# A nanobody against a Halobacteriales nucleotidyl transferase domain

The surface this nanobody covers runs along a helix, through a loop and onto a strand, with neighbouring loops at its edges. It mixes charged side chains with small nonpolar ones and belongs to a polymerase nucleotidyl transferase domain-containing protein from unclassified Halobacteriales. All structures and binding effects described here are predicted by computation, and none has been measured.

Target sequence: MNDRVIRRACEAIDDIAARHALAIERIVVFGSYTREDDDETSDLDVVVVSPDWADETDRYARPIPLLLKWPREELPVPDIVPLTPEEFERRSNEEHDIVRTAVRTGLTVEP

Starting nanobody: QVQLVESGGGSAQPGGSLRLSCAVSGSISSKALLGWFRQAPGKQRELVARIALAGDGTNYADSVKGRFTISRDNGWNTVYLQSNSLKPEDSAVYYCNVVVRRSVFGRAENYWGQGTQVTVSS

Residues are numbered sequentially along each chain, not by an antibody scheme. Each step makes replacements in the parent, meaning the best design so far.

## CDR3 and the target's helix and strand

What does V99F/V100I/S103D do to the starting design? In the binder's CDR3, Val99 only grazes the target's Ala23, while Val100 and Ser103 have no lasting contact.

The modelled interface improves, and this variant becomes the parent. Phe99 packs against the target's Ala23 and Ile24, Asp103 forms a salt bridge with its Arg7, and Ile100 makes no steady contact. Elsewhere, the binder's Arg101 gains a hydrogen bond to the backbone of target Ile24, while its Ala108 loses one to Glu25. A larger nonpolar surface and a new charge pair are plausible gains, though this step cannot separate them.

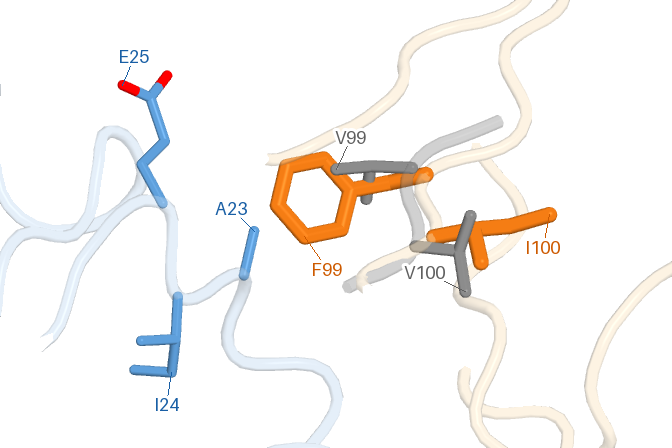
V99F and V100I beside the target's Ala23, Ile24 and Glu25, with old side chains gray, new ones orange and target residues blue. Throughout, dashed lines are the polar contacts of just the one model drawn; the description keeps to bonds found in a majority of the models.

How does K31R/V104R/F105Q fare? Lys31, in the binder's CDR1, pairs with the target's Asp15. In CDR3, Val104 rests on target Arg7, Cys10, Glu11 and Asp14, and Phe105 on Arg7, Cys10 and Val109.

The modelled interface deteriorates sharply. Arg31 keeps the salt bridge, but Arg104 only brushes the target, Gln105 finds no stable contact, and the binder's Asp103 parts from Arg7. Exchanging two nonpolar side chains for polar ones probably loosens the loop from the helix, although no single replacement can be blamed.

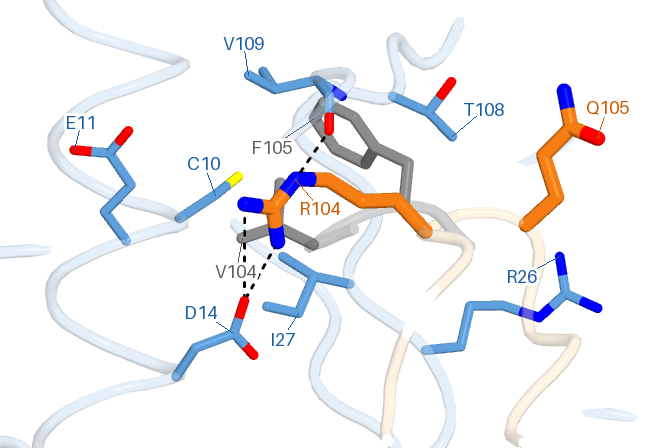
V104R and F105Q near the target's Cys10, Glu11, Asp14 and Val109, with the old binder laid onto the new pose.

Does E109Y matter, given that the binder's Glu109, in CDR3, has no steady contact with the target?

It does: the modelled interface deteriorates. Tyr109 makes no lasting contact either, so the contacts leave this result unexplained.

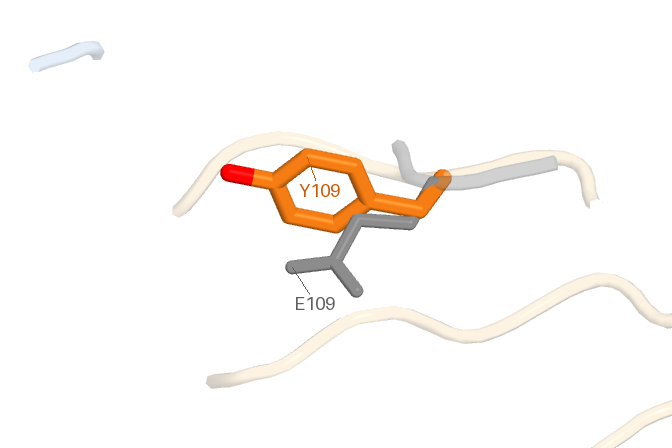
E109Y, with no target residue close enough to be drawn.

## CDR2, CDR1 and the target's loops

What happens with R50F? Arg50, in the binder's CDR2, lies against the target's Ala21 and Asp52 and forms a salt bridge with the latter.

A large deterioration follows, and the binder can no longer be placed reliably on the target. Phenylalanine offers packing surface but no charge to answer a carboxylate, so the missing salt bridge is the likely cause.

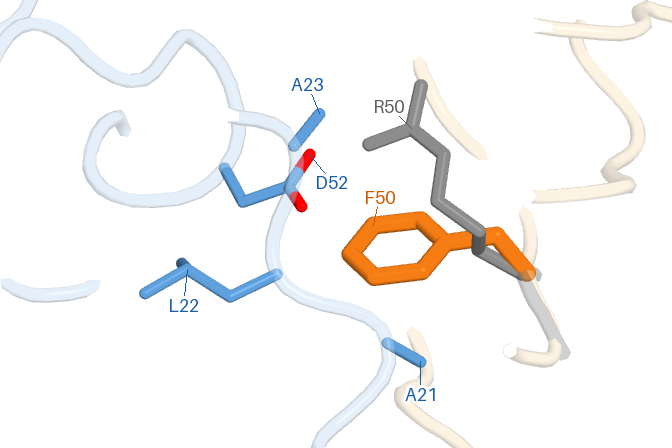
R50F near the target's Ala21, Ala23 and Asp52, with the variant laid onto the earlier design's pose.

What about L33P in CDR1, where the binder's Leu33 covers the target's Ala18, Ala21, Leu22 and Ala23?

The modelled interface holds about level, and the parent stays. Pro33 reaches only Ala18 and Ala21. The binder's Phe99 trades target Ile24 for Pro51, its Arg101 loses the hydrogen bond to Ile24, and its Ala108 regains the one to Glu25. These shifts may roughly cancel, with proline still offering a nonpolar face to the two alanines.

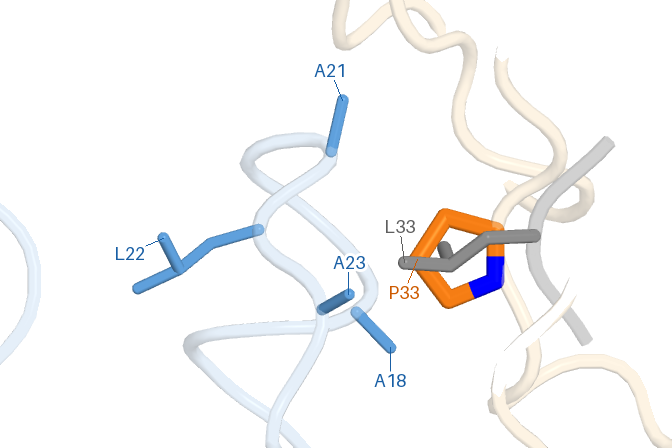
L33P against the target's Ala18, Ala21, Leu22 and Ala23.

## CDR3 around the target's Asp14 and Arg7

What is the effect of R101Q/R107N? In the binder's CDR3, Arg101 forms a salt bridge with target Asp14, hydrogen-bonds to the backbone of Ile24, and packs on Ile24 and Glu25. Arg107 has no steady partner.

The modelled interface deteriorates severely, leaving no dependable pose. Glutamine can donate hydrogen bonds but cannot balance Asp14's charge, which makes position 101 the likelier culprit of the two.

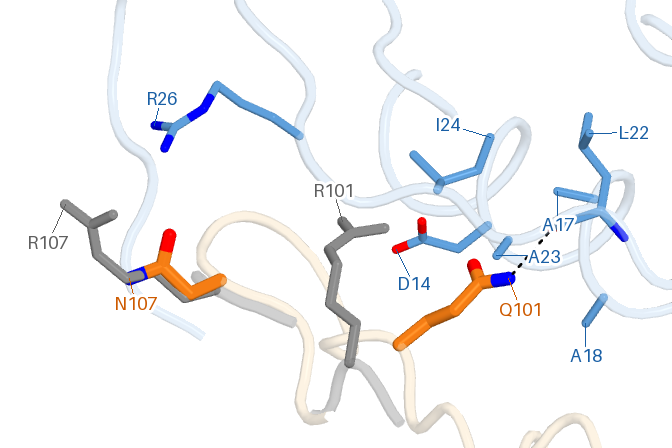
R101Q and R107N, with the target's Asp14, Ile24 and Arg26 among the residues drawn.

How does the parent take G57H/F99H/R101H? Its Gly57, in CDR2, shares a backbone hydrogen bond with target Arg19. Its Phe99 covers Ala23 and Ile24, and its Arg101 links Asp14 with Ile24.

Here the deterioration is large, and the binder's position becomes uncertain. Histidine is bulkier than glycine, more polar than phenylalanine, and shorter than arginine as well as mostly uncharged. Any of these differences could contribute.

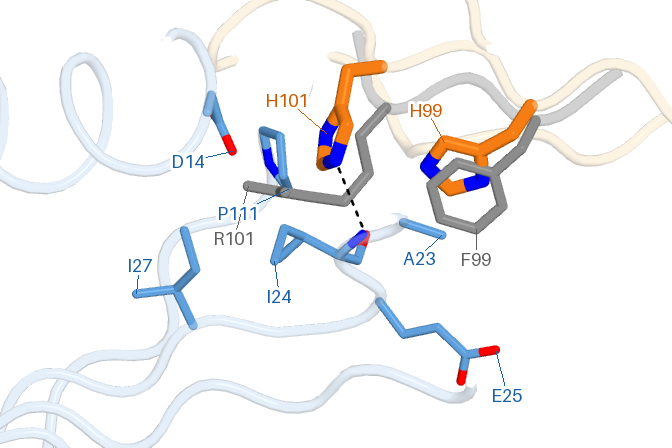
R101H and F99H near the target's Asp14, Ala23, Ile24 and Glu25.

What comes of R101T/G106K? The replacements fall on the binder's Arg101, partner of target Asp14 and Ile24, and on Gly106, which lightly touches target Glu25.

The modelled interface deteriorates greatly. Thr101 hardly reaches Asp14 or Ile24, and Lys106 settles on nothing. The binder also loses the contacts of Asp103 with Arg7, Phe105 with Cys10 and Ala108 with Glu25. A positive charge elsewhere in CDR3 apparently does not stand in for one at 101, though losing the flexible glycine may also disturb the loop.

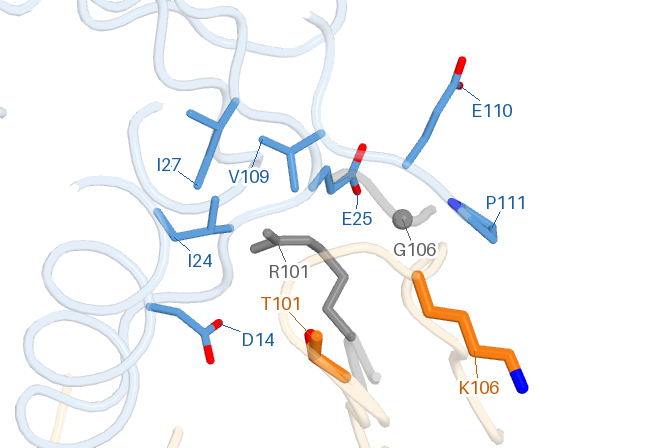
R101T and G106K near the target's Asp14, Ile24, Glu25 and Val109.

Where does I51V/F99Q/R101N lead? The binder's Ile51, in CDR2, skims target Ala21, while its Phe99 and Arg101 together engage Ala23, Ile24, Glu25 and Asp14.

It leads to a steep deterioration, with no trustworthy placement of the binder. Trimming Ile51 is chemically mild. The two amides are more suspect, since one removes an aromatic surface and the other a positive charge.

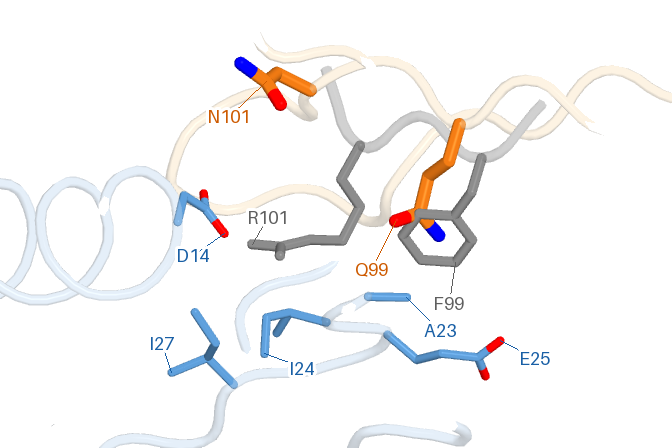
R101N and F99Q near the target's Asp14, Ala23 and Ile24.

What if D103S is made alone, returning the binder's Asp103, which pairs with target Arg7, to its starting identity?

The modelled interface deteriorates. Ser103 has no lasting contact, as expected of a short, neutral side chain. This reversal isolates one of the first step's replacements and shows that Asp103 contributes, most likely through its salt bridge.

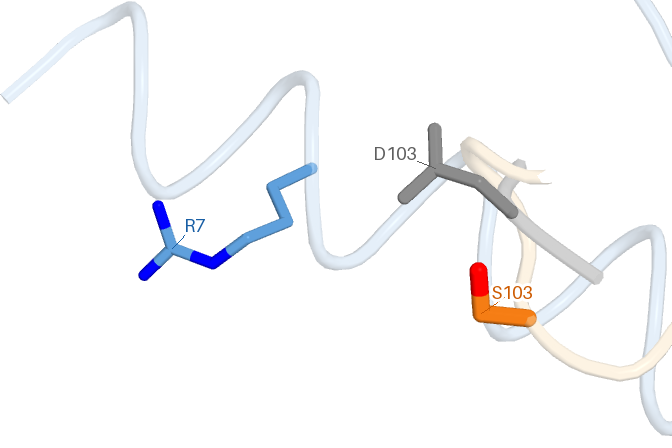
D103S beside the target's Arg7.

## CDR2 at the end of the helix

What does A54Y/T58S change? Both positions lie in the binder's CDR2, where Ala54 glances off target Ala18 and Arg19, and Thr58 off His20 and Ala21.

The modelled interface is essentially unchanged, so neither replacement is kept. Tyr54 and Ser58 touch the same residues just as lightly. New packing of the binder's Lys31 on Ala18 and its Asp62 on target Asp55 brings no net benefit. The replaced positions seem peripheral enough to tolerate a change in size.

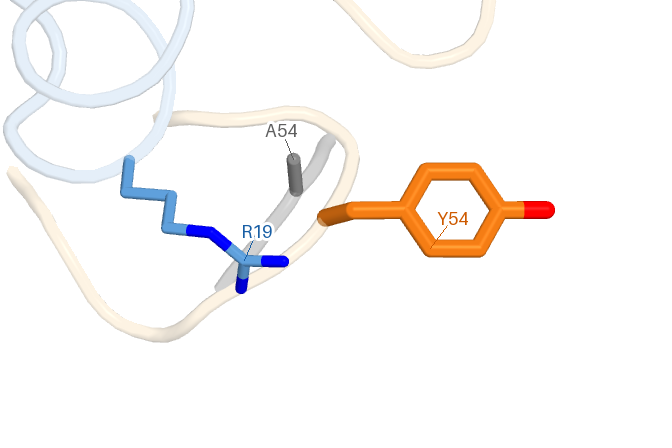
A54Y beside the target's Arg19.

What follows from R50V/A52K? The binder's Arg50 packs on target Ala21 and pairs with target Asp52, while the binder's own Ala52 sits against Arg19 and Ala21.

The modelled interface deteriorates drastically, and no reliable pose emerges. Valine cannot form the salt bridge. Lys52 does not rescue it, and may add crowding or repulsion beside the target's Arg19.

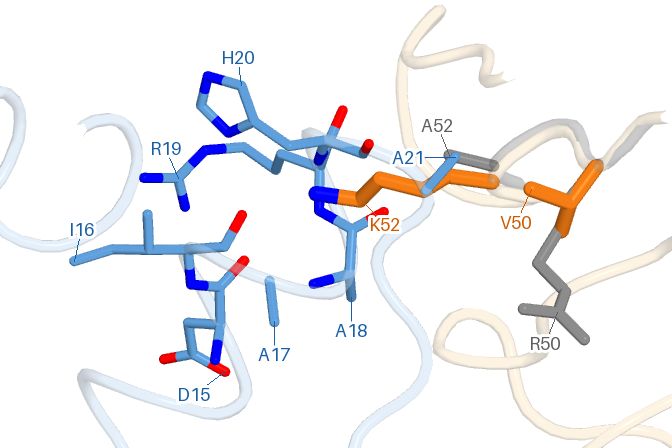
R50V and A52K near the target's Ala18, Arg19 and Ala21, with the variant laid onto the earlier design's pose.

How does K31M/G57D/D103F turn out? The binder's Lys31 and Asp103 form salt bridges with target Asp15 and Arg7, and its Gly57 bonds to the backbone of Arg19.

The result is a major deterioration, with the binder's placement in doubt. Both charge pairs become impossible, and a side chain appears where the two backbones approach closely. Losing Asp103 is already known to cost something in the model, but the share of each replacement is unresolved.

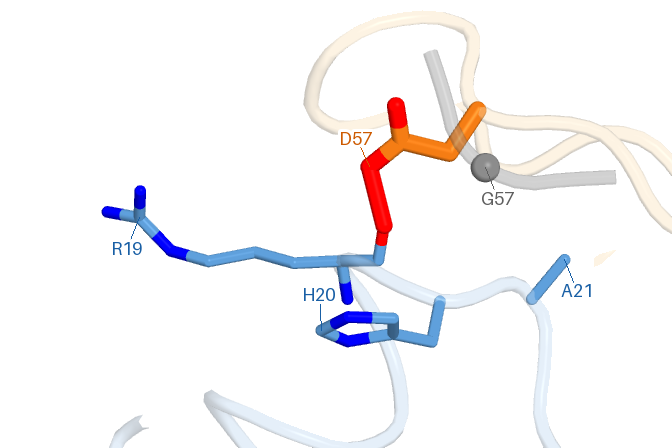
G57D near the target's Arg19, His20 and Ala21.

## Around the target's two aspartates, Asp52 and Asp14

What does N59H/R107P bring? Asn59, in the binder's CDR2, has only faint contact with target Ala21 and Asp52, and Arg107 in CDR3 has nothing steady.

The modelled interface improves, making this variant the parent. His59 packs on target Asp52 and hydrogen-bonds to its backbone, and the binder's framework Asp62 comes to rest on target Asp55. Pro107 makes no steady contact. The histidine offers the more visible explanation, but proline could help by stiffening CDR3, and neither is tested alone.

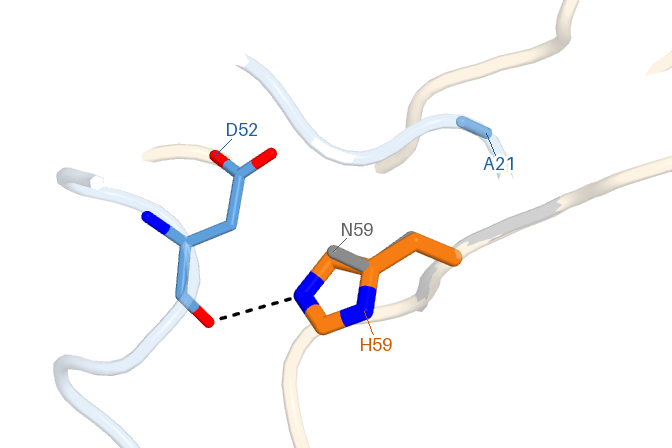
N59H beside the target's Ala21 and Asp52.

How does this parent respond to R50F/G57F? Its Arg50 lies over target Ala21 and Ala23 and pairs with Asp52, and its Gly57 retains the backbone bond to Arg19.

The modelled interface deteriorates heavily, to the point that the pose is unreliable. R50F alone does the same to the previous parent, so the lost charge could be explanation enough, and little can be concluded about Phe57.

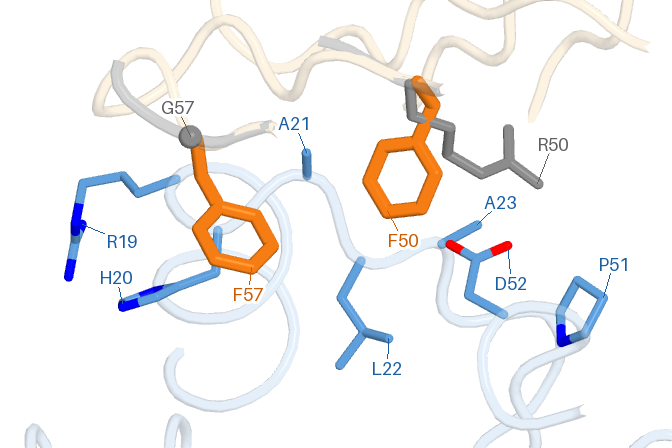
R50F and G57F near the target's Arg19, Ala21 and Asp52, with the variant laid onto the earlier design's pose.

What happens with R101K, at the binder arginine that pairs with target Asp14 and hydrogen-bonds to the backbone of Ile24?

An improvement in the modelled interface makes this the new parent. Lys101 preserves both interactions, and the binder's Val104 regains packing on Asp14. Unlike glutamine, histidine, threonine or asparagine, lysine keeps a full positive charge on a long side chain. Its smaller tip may let the loop sit closer to the helix, although the contacts differ little.

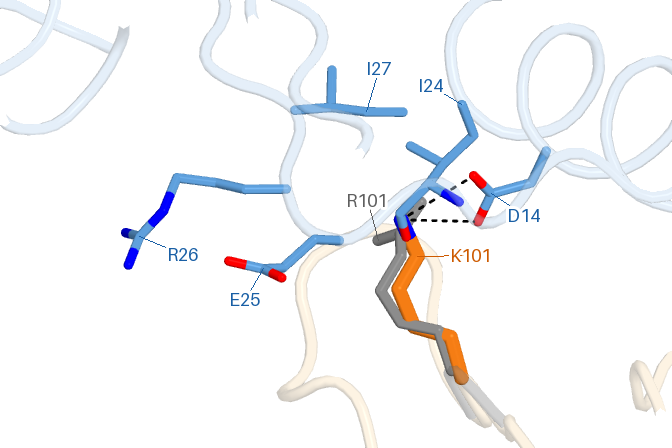
R101K near the target's Asp14, Ile24 and Ile27.

What is the outcome of R50S/D56G? In CDR2, the binder's Arg50 engages target Ala21, Ala23 and Asp52, while its Asp56 just brushes Arg19.

The modelled interface deteriorates sharply, with no convincing pose, and the parent is kept. Gly56 may play a part, but serine, like phenylalanine and valine before it, leaves target Asp52 without its positive partner.

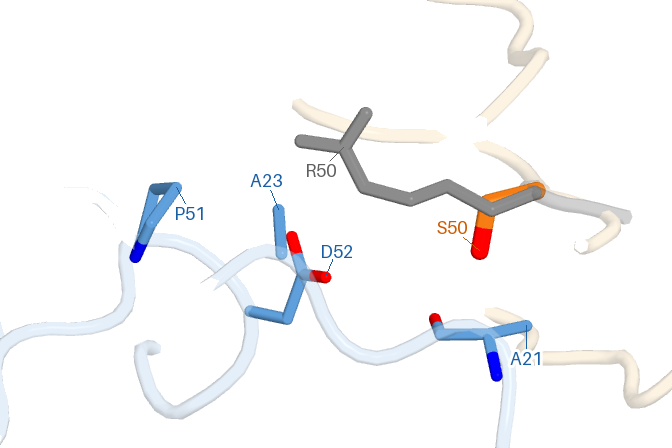
R50S near the target's Ala21, Ala23 and Asp52, with the variant laid onto the earlier design's pose.

## What this target wants from a binder

The best design carries V99F/V100I/S103D, N59H/R107P and R101K. Its modelled interface is greatly improved over the start and is predicted with confidence.

Final nanobody: QVQLVESGGGSAQPGGSLRLSCAVSGSISSKALLGWFRQAPGKQRELVARIALAGDGTHYADSVKGRFTISRDNGWNTVYLQSNSLKPEDSAVYYCNVFIKRDVFGPAENYWGQGTQVTVSS

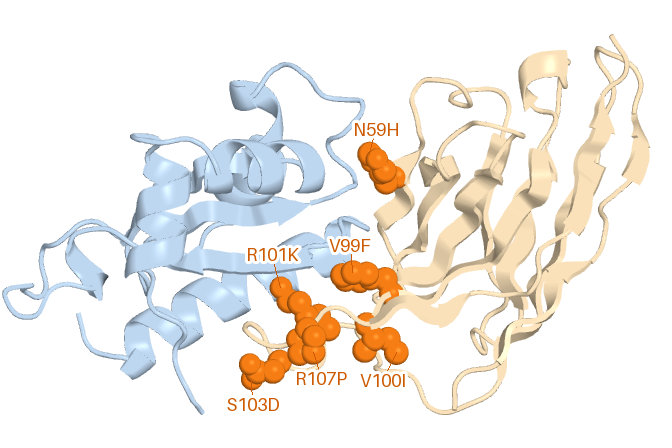
The whole final complex, with the target pale blue, the binder pale orange and side chains that differ from the start as orange spheres.

The predictions favor complementary charges at separate points on this surface: binder Arg50 for target Asp52, a long positive side chain at 101 for Asp14, preferably lysine, and Asp103 for Arg7. Binder Lys31 supplies another pair, with Asp15, though its value is never isolated.

Around these, the favored design has nonpolar packing, with Phe99 on target Ala23, Val104 on Cys10, Glu11 and Asp14, and Phe105 among Arg7, Cys10, Ile27, Val29, Thr108 and Val109. Binder Gly57 and His59 hydrogen-bond to the target backbone at Arg19 and Asp52. The evidence for these positions comes from combined replacements, while positions 33, 54 and 58 tolerate the changes tried.

Above all, the predictions argue against neutral residues at binder positions 50 and 101. They also disfavor removing the acid at 103 and, less directly, putting polar side chains at 99, 104 and 105 or larger residues at 57. Even a position without steady contact needs care, as the modelled cost of E109Y shows.